This site asks a binder to handle oil and charge side by side. The target, an ArnR1-like winged helix-turn-helix protein from a Candidatus Bathyarchaeota archaeon, presents a patch of valine and isoleucine on its strands among basic and acidic side chains. Covering such a patch means keeping water off the hydrocarbon without stranding the charges around it.

Target sequence: MVDGLAGKRRGRIEIMMDILDRASKGMNKTDIGYGANLNLNMVNGYLPLLMKRGLIVRVDGETGDIFRITQKGRKVLKNYREIEKIT

Starting antibody Fv: VH: QVQLQQSGPEDVKPGASVKISCKASGYPFKTDTFVYNWVKQSPGKGLEWLAHIEIPASITYNPSLKSRATLTVDKSSSTVYLELRSLTSEDSSVYYCARLIIIDGQLVTKYWGQGTTVTVSS VL: DIVMTQTPSSLPVSLGDQASISCRSSQSLLDDDGDNDLEWYLQKPGQSPKLLIYKASNLFSGVPDRFSGSGSGTDFTLKISRVEAEDLGIYYCFQTLDDPRTFGAGTKLELK

Structure prediction before any mutation:
């Protein structure tokens, strides 16, 4: 699946915030892709960036990797949503 | 399975520092993230949560440590370190590292190290 | 800090007895999802603690079904339907709702 279903691409920040939202309670990579309308190559590109910035953490799940938003990530997502409301 | 191997026992004098290591190994293990609790158990006493680490995001310490503790990681060796400074006899305890997993949206402590006994004697 | 009060401190039993351990928190452990952020651990003699129950009532993988957890909010109970020798040790409840995370003082399950 490829981002662009609407014919207009999201900006990088919007994509990152969509991933953070989907990872709020922890989610595997595949389901993040589906939830954020991203193909696997895009998810594989964004997750390391988000982890390096301390916004997402990778945690062992029962059957595989789970990606979960951090407290810092929640603050960033909240601030983004507040800015989005006034634009 | 993931295994946590902690460093050996420490016998030290009051005022000293110790650095306890916790090395993870086994499958499936991820070397670029660290989600751990540290727990203290004094002789004849219960468990006390000391710290939670989510590298690269954050480290949270129990205020009972009074800023005497520092957690660090070495990603190349898959090791977490707990440094305790300015030790007193009240720090004589067994110290556990524990690695968390997610089950049903909850972080839970699944893997435990064997514990490191620290004895502070005057 | 959330105070966790366990009773009793010691629980003498015979093998085959039912055992019941109480844990009370100083404030509700319900999170925003309606889950109780309460765990139960067993520490057998000479061993590290082991997870038994998470979310107050969910049995962790590999834990025998003679263990059960119940309760909500501030009052929680761990039950063992028929105590076996490998169940002896110290039981701890643990709240993960707020930092600092806190354990109960423990309940020692021991033979009479």
């Amino acid at each position: 699946m490829v981002d662009g279903l609407a014919g207009k691409r999201r900006g990088r920040i919007e994509i990152m915030m969509d991933i953070l939202d989907r990872a709020s309670k922890g989610m595997n990579k595949t389901d993040i892709g589906y939830g954020a309308n991203l193909n696997l190559n895009m998810v594989n590109g964004y997750l390391p960036l988000l982890m390096k910035r301390g916004l997402i953490v990778r945690v062992d799940g029962e059957t595989g990797d789970i990606f979960r938003i951090t407290q810092k990530g929640r603050k960033v997502l909240k601030n983004y949503r507040e800015i989005e409301k006034i634009t | 399975q993931v295994q946590l191997q902690q460093s050996g026992p420490e016998d030290v004098k009051p005022g000293a520092s110790v650095k306890i290591s916790c090395k993870a190994s086994g499958y499936p293990f991820k070397t670029d993230t660290f989600v751990y609790n540290w727990v203290k158990q004094s002789p004849g006493k219960g468990l006390e949560w000391l710290a939670h680490i989510e590298i690269p995001a954050s480290i949270t310490y129990n205020p009972s440590l009074k800023s005497r503790a520092t957690l660090t990681v070495d990603k190349s060796s898959s090791t977490v370190y707990l440094e305790l400074r300015s030790l007193t006899s009240e720090d004589s305890s067994v110290y556990y590292c524990a690695r968390l997993i997610i089950i049903d949206g909850q972080l839970v402590t699944k893997y435990w190290g064997q514990g490191t006994t620290v004895t502070v004697s005057s | 800090d959330i105070v966790m009060t366990q009773t009793p401190s010691s629980l003498p039993v015979s093998l085959g007895d039912q055992a019941s351990i109480s844990c009370r928190s100083s404030q509700s452990l319900l999170d925003d999802d309606g889950d109780n952020d309460l765990e139960w651990y067993l520490q057998k003699p000479g061993q590290s603690p082991k997870l038994l129950i998470y979310k107050a009532s969910n049995l962790f993988s590999g834990v025998p079904d003679r263990f059960s957890g119940s309760g909500s909010g501030t009052d929680f109970t761990l039950k063992i339907s028929r105590v076996e020798a490998e169940d002896l040790g110290i039981y701890y409840c643990f709240q993960t709702l707020d930092d600092p995370r806190t354990f109960g003082a423990g309940t020692k399950l021991e033979l009479k």

All structures and binding outcomes here are computational predictions, not measurements. H: and L: mark the antibody's heavy and light chains, and target residues have no prefix. Numbering is sequential along each chain and follows no antibody scheme. Each step is compared with the baseline, the best design up to that point.

## Step 1: light position 60

What does L:Phe60→Leu do in CDR-L2? The modelled interaction stays about the same. Neither the aromatic ring nor the smaller aliphatic side chain keeps steady contact with the target, so the swap probably has little to act on. The baseline keeps phenylalanine.

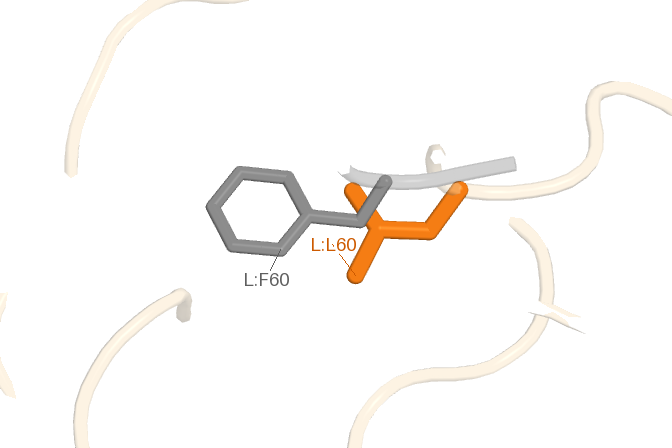
L:Phe60→Leu, with no target residue near enough to draw; close-ups show the old side chain in gray, the new one in orange and target residues in blue. In every panel, a dashed line is a polar contact in that particular model; some don't hold up in repeat predictions, and the text doesn't count them.

## Step 2: heavy positions 32 and 103, light position 33

How does the design fare with H:Asp32→Met + H:Ile103→Leu + L:Asp33→Asn? It underperforms badly in silico, and no reliable binding arrangement emerges. In the baseline, H:Asp32 of CDR-H1 forms a salt bridge with Arg58, L:Asp33 of CDR-L1 forms one with Lys25, and H:Ile103 of CDR-H3 rests against Glu62. Removing negative charge opposite basic residues is a plausible cause, but the mutations come together and none can be singled out. All are discarded.

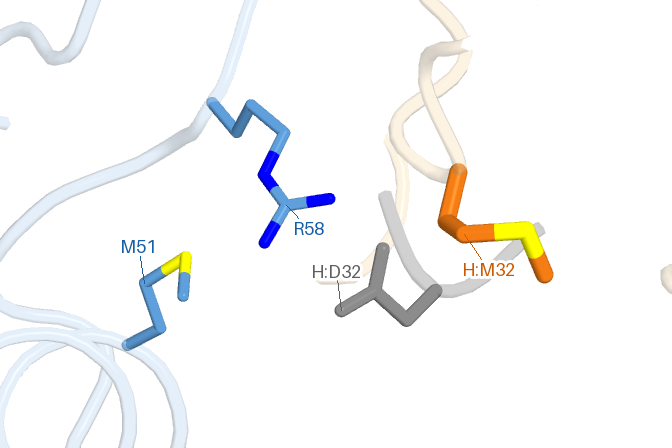
H:Asp32→Met, with the target's Met51 and Arg58.

## Step 3: heavy position 30

What follows from H:Lys30→Gln in CDR-H1? Predicted binding is essentially unchanged. The lysine lies against Arg58 and pairs with Asp65. Glutamine gives up that salt bridge but stays against Arg58 and hydrogen-bonds to it. The trade seems even, perhaps because it also removes a positive charge from beside an arginine. Lysine stays.

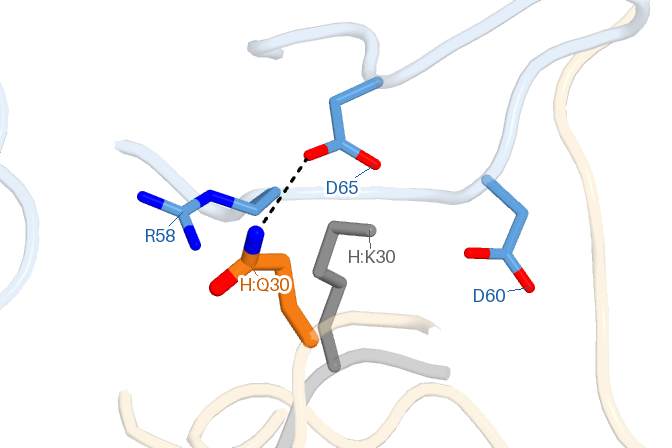
H:Lys30→Gln, with the target's Arg58, Asp60 and Asp65.

## Step 4: heavy position 55, light positions 32 and 37

What comes of H:Ile55→Asn + L:Asp32→Glu + L:Asp37→Tyr? The modelled interaction gets stronger, and this becomes the baseline. In CDR-H2, isoleucine only grazes Val57, whereas the asparagine amide hydrogen-bonds to the backbone of Ile56. In CDR-L1, position 32 has no lasting contact before or after, and position 37 goes from none to a light touch on Lys25.

The surroundings shift too. H:Glu54 and H:Ser58 settle against Thr70 in place of H:Ala57, and H:Glu54 bonds to the backbone of Gln71. Packing is lost between H:Ile101 and Asp60 and between L:Asp33 and Lys25. The new backbone bonds may help, but the credit belongs to the set.

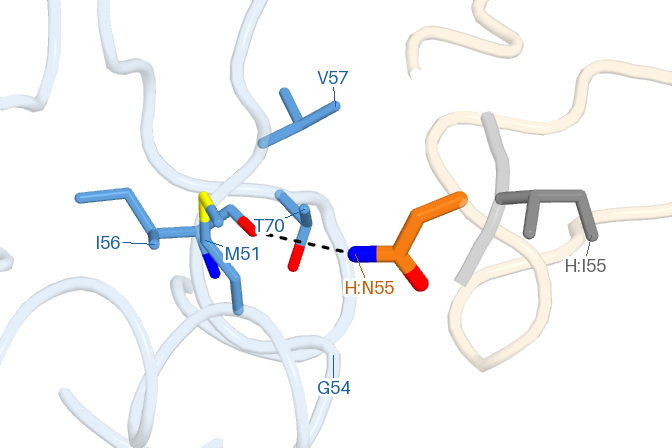
H:Ile55→Asn, with the target's Met51, Gly54, Ile56, Val57 and Thr70.

## Step 5: heavy position 54

Where does H:Glu54→Ser in CDR-H2 lead? It is predicted to stabilize the complex and is carried forward. Glutamate's contacts with Thr70 and the Gln71 backbone give way to serine sitting against Val57. H:Thr33 now hydrogen-bonds to Asp60, the backbone of H:Asp32 to Arg58, and H:Asn55 to the backbone of Met51. Meanwhile H:Ser58 leaves Thr70, H:Ile103 leaves Glu62, and L:Asp99 loses a bond to Gln71.

Such widespread change suggests that a small, neutral side chain lets the antibody reseat against the strand. A residue can make respectable contacts and still stand in the way of a more favorable fit.

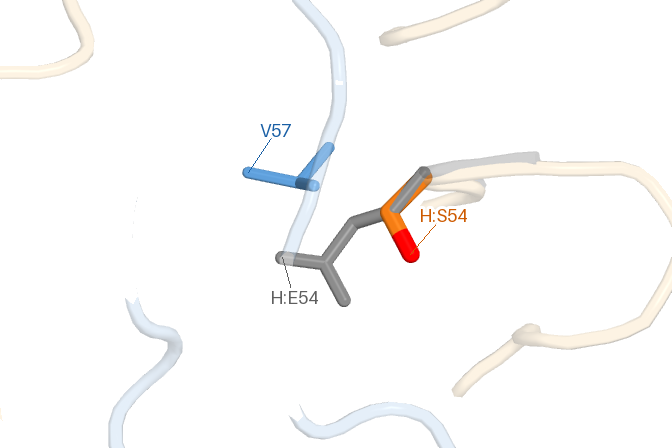
H:Glu54→Ser, with the old binder laid onto the new pose and the target's Val57 drawn.

## Step 6: light position 35

How does L:Asp35→Asn play out in CDR-L1? The modelled interaction gets weaker, so aspartate is retained. Its carboxylate forms a salt bridge with Lys25, while the neutral amide hardly reaches that residue, and L:Asp33 also stops packing there. New contacts from H:Leu107 to Val57 and from L:Tyr37 to Gln71 do not make up the difference. Because aspartate and asparagine are nearly the same shape, charge is the likely reason.

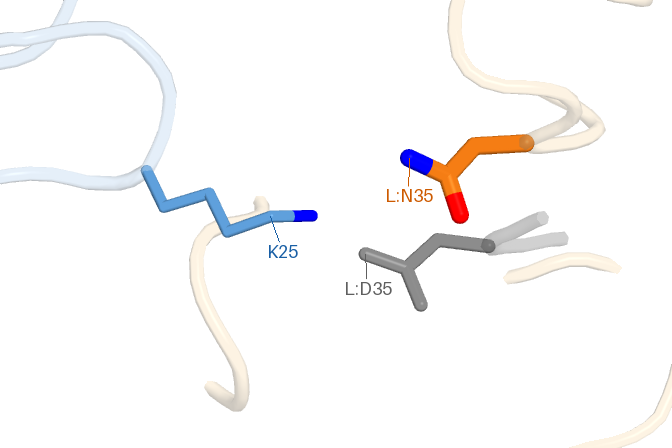
L:Asp35→Asn, with the target's Lys25.

## Step 7: heavy position 100

What happens with H:Leu100→Gly in CDR-H3? It is predicted to destabilize the complex severely, leaving no dependable pose, and is dropped. Leucine only brushes Val59, so lost target contact hardly explains the result. Glycine has no side chain and frees the backbone, which may deprive the loop of the support that holds its other residues in place.

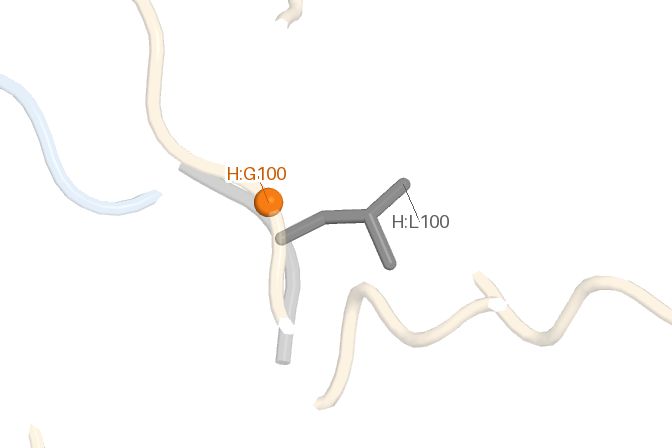
H:Leu100→Gly, with no target residue near enough to draw.

## Step 8: heavy position 102

What is the effect of H:Ile102→Val in CDR-H3? The variant underperforms in silico, and the baseline stands. Both side chains nestle against Val59, Ile66 and Arg68. Elsewhere, H:Leu107 gains contact with Val57 and H:Lys30 loses contact with Asp60. With the same partners at position 102, the contacts offer no clear explanation, though valine is one carbon smaller and may fill this hydrophobic spot less completely.

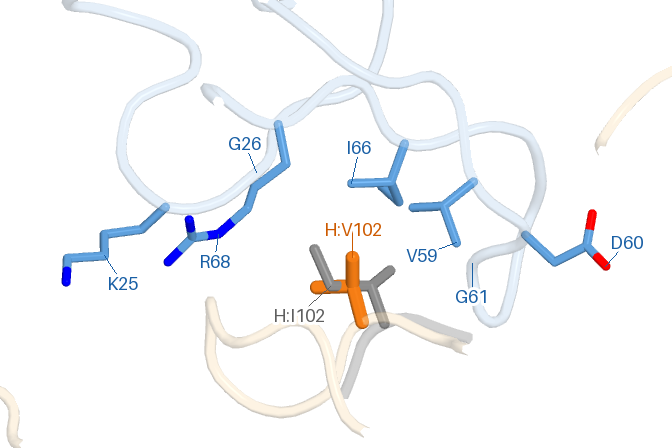
H:Ile102→Val, with target residues including Val59, Ile66 and Arg68.

## Step 9: heavy position 107

How does the complex respond to H:Leu107→Phe in CDR-H3? The modelled interaction gets much weaker, and the antibody has no well-defined placement. Leucine lies against Val59 and Arg68, whose long side chain offers hydrocarbon surface as well as charge. Phenylalanine is also hydrophobic, but its broad, rigid ring probably cannot fit the same space. Leucine remains.

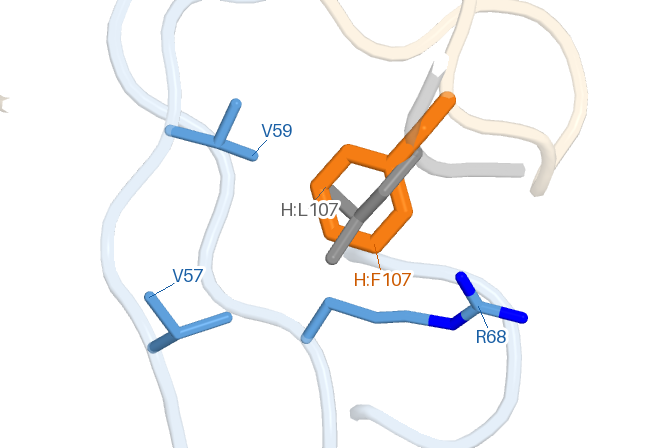
H:Leu107→Phe, with the target's Val57, Val59 and Arg68.

## Step 10: heavy position 105

What does H:Gly105→Met bring to CDR-H3? The design falls far below the baseline in silico, with no trustworthy pose, and is set aside. The backbone of H:Gly105 hydrogen-bonds to Arg68. Glycine can approach closely and adopt bends that strain other residues, so methionine may either crowd the target or distort the turn that presents this bond.

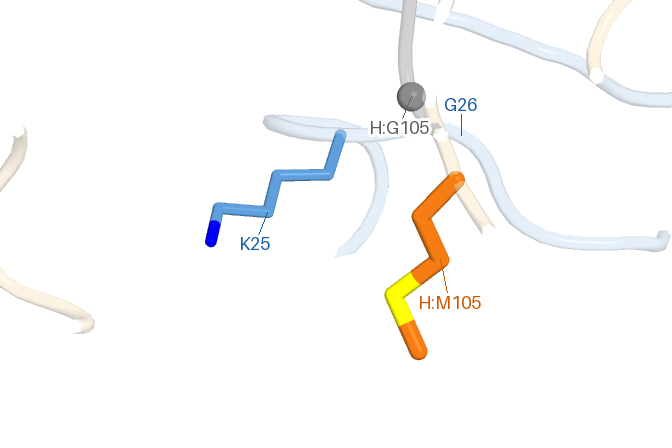
H:Gly105→Met, with the target's Lys25 and Gly26.

## Step 11: light position 97

How does L:Leu97→Tyr fare in CDR-L3? It outperforms the baseline in silico and replaces it. Leucine makes only glancing contact with Gln71, whereas the tyrosine residue hydrogen-bonds to Arg74 in the same helix. Across the interface, H:Lys30 stops packing on Asp60. The new bond comes from the antibody's backbone, so the ring may help indirectly, by positioning the loop against the helix.

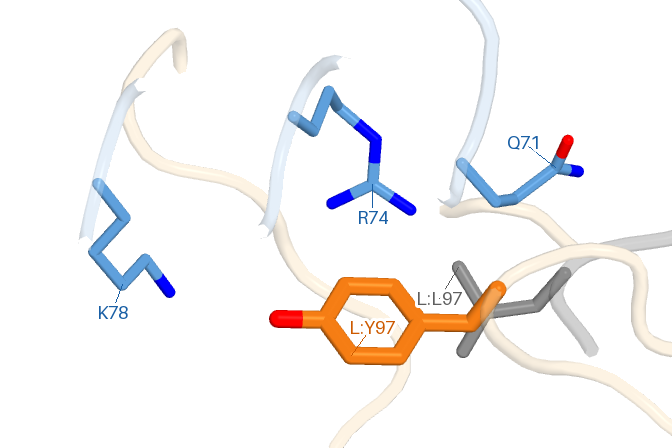
L:Leu97→Tyr, with the target's Gln71, Arg74 and Lys78.

## Step 12: heavy position 100

What results from H:Leu100→Val in CDR-H3? The modelled interaction strengthens, and valine joins the baseline. Like leucine, it scarcely meets Val59. The gains appear in the light chain, where L:Asp31 and L:Glu32 form salt bridges with Arg74 and L:Tyr37 hydrogen-bonds to Gln71.

Taken with the glycine result, this suggests a structural role for position 100. A compact side chain that branches near the backbone may brace the loop while letting the light chain sit more favorably.

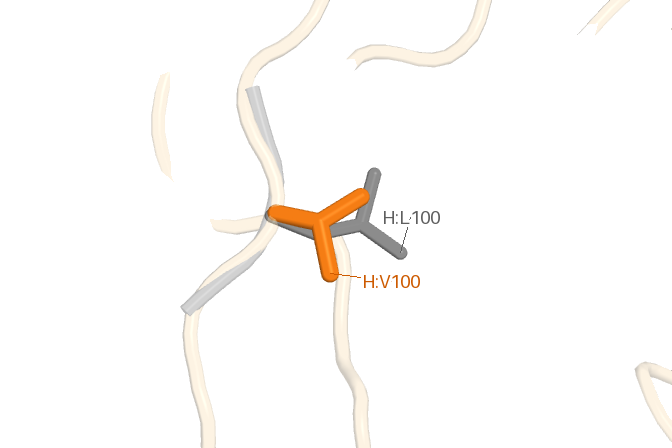
H:Leu100→Val, with no target residue near enough to draw.

## Step 13: light position 37

What does L:Tyr37→Leu change in CDR-L1? It is predicted to destabilize the complex, so tyrosine is kept. In this baseline the tyrosine lies against Gln71 and hydrogen-bonds to Arg68, Gln71 and Arg74. Leucine preserves the packing but has no polar group for those bonds. L:Asp31 also loses its salt bridges to Lys25 and Arg74, H:Val35 leaves Val57, and L:Lys55 comes close to the like charge of Lys25. Tyrosine's reach and hydroxyl appear to organize this polar region.

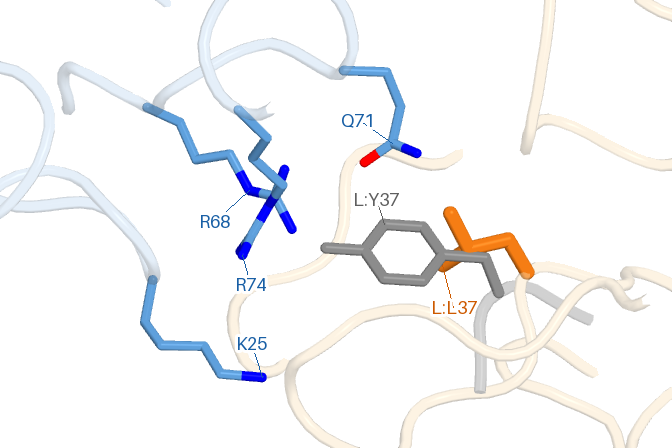
L:Tyr37→Leu, with the target's Lys25, Arg68, Gln71 and Arg74.

## Step 14: heavy position 55

What is the outcome of H:Asn55→Trp in CDR-H2? Predicted binding weakens, and asparagine stays. Its hydrogen bond to the Met51 backbone disappears, and tryptophan finds no stable contact in return, although H:Ala57 now touches Met51. A small polar side chain seems better suited to the exposed backbone here than a bulky hydrophobic one.

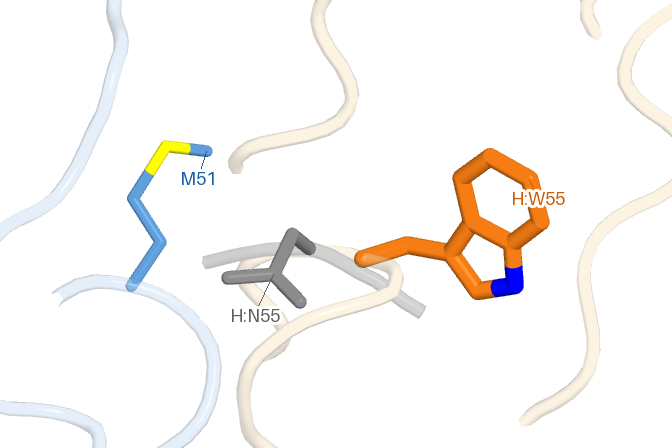
H:Asn55→Trp, with the target's Met51.

## Step 15: heavy position 99

How does H:Arg99→Lys compare in CDR-H3? It performs about the same in silico, and the baseline keeps arginine. The salt bridge with Asp60 fades to a faint contact, while L:Glu32 picks up a salt bridge with Arg81. One pairing may offset the other, so the tie does not show that Asp60 is unimportant.

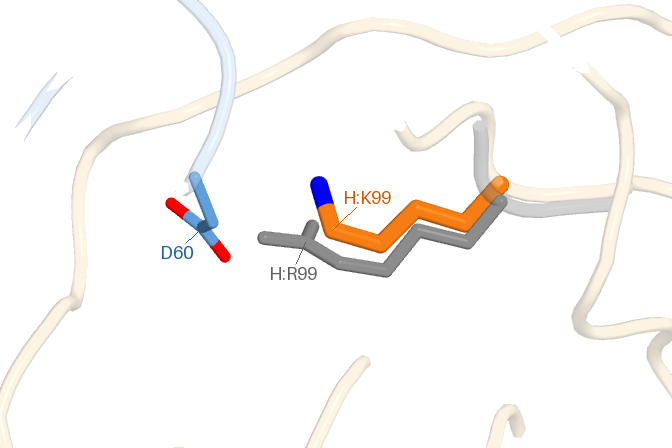
H:Arg99→Lys, with the target's Asp60.

## The resulting design

The best design is the baseline from step 12, carrying H:Glu54→Ser + H:Ile55→Asn + H:Leu100→Val + L:Asp32→Glu + L:Asp37→Tyr + L:Leu97→Tyr. It far outperforms the start in silico, and its interface is predicted with confidence.

Final sequence: VH: QVQLQQSGPEDVKPGASVKISCKASGYPFKTDTFVYNWVKQSPGKGLEWLAHISNPASITYNPSLKSRATLTVDKSSSTVYLELRSLTSEDSSVYYCARVIIIDGQLVTKYWGQGTTVTVSS VL: DIVMTQTPSSLPVSLGDQASISCRSSQSLLDEDGDNYLEWYLQKPGQSPKLLIYKASNLFSGVPDRFSGSGSGTDFTLKISRVEAEDLGIYYCFQTYDDPRTFGAGTKLELK

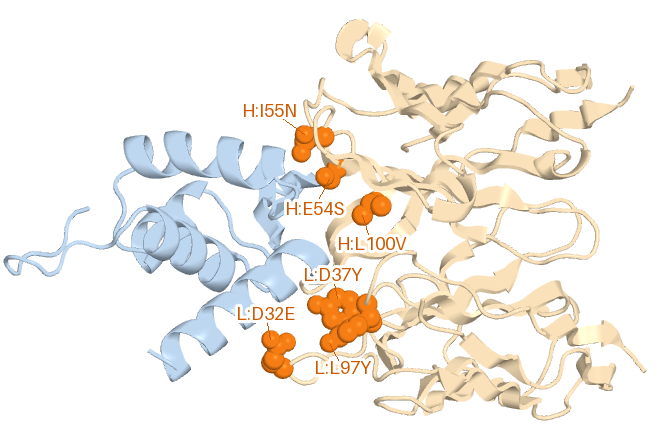
The whole final complex, with the target in pale blue, the binder in pale orange and side chains that differ from the start as orange spheres.

## What this target wants

The predictions favor closely fitted aliphatic side chains over the strands, with H:Ile102 on Val59, Ile66 and Arg68, and H:Leu107 and H:Val35 on Val57 and Val59. They also favor valine at H:100, apparently as loop support, and glycine at H:105, whose backbone meets Arg68. CDR-H2 does best with the small polar H:Ser54 and H:Asn55. H:Thr31, H:Thr33 and H:Arg99 supply partners for Asp60, although lysine is tolerated at H:99.

On the basic side, the models favor an acidic light chain. L:Asp31, L:Asp33 and L:Asp35 pair with Lys25, L:Asp31 and L:Glu32 with Arg74, and L:Asp98 with Lys75. Tyrosine suits L:37, where it links Arg68, Gln71 and Arg74, and L:97, whose backbone bonds to Gln71 in the final model.

The changes to avoid, by these predictions, are neutralizing the acids near Lys25, trimming H:102, stripping the side chain from H:100, making L:37 purely aliphatic, and adding bulk at H:55, H:105 or H:107.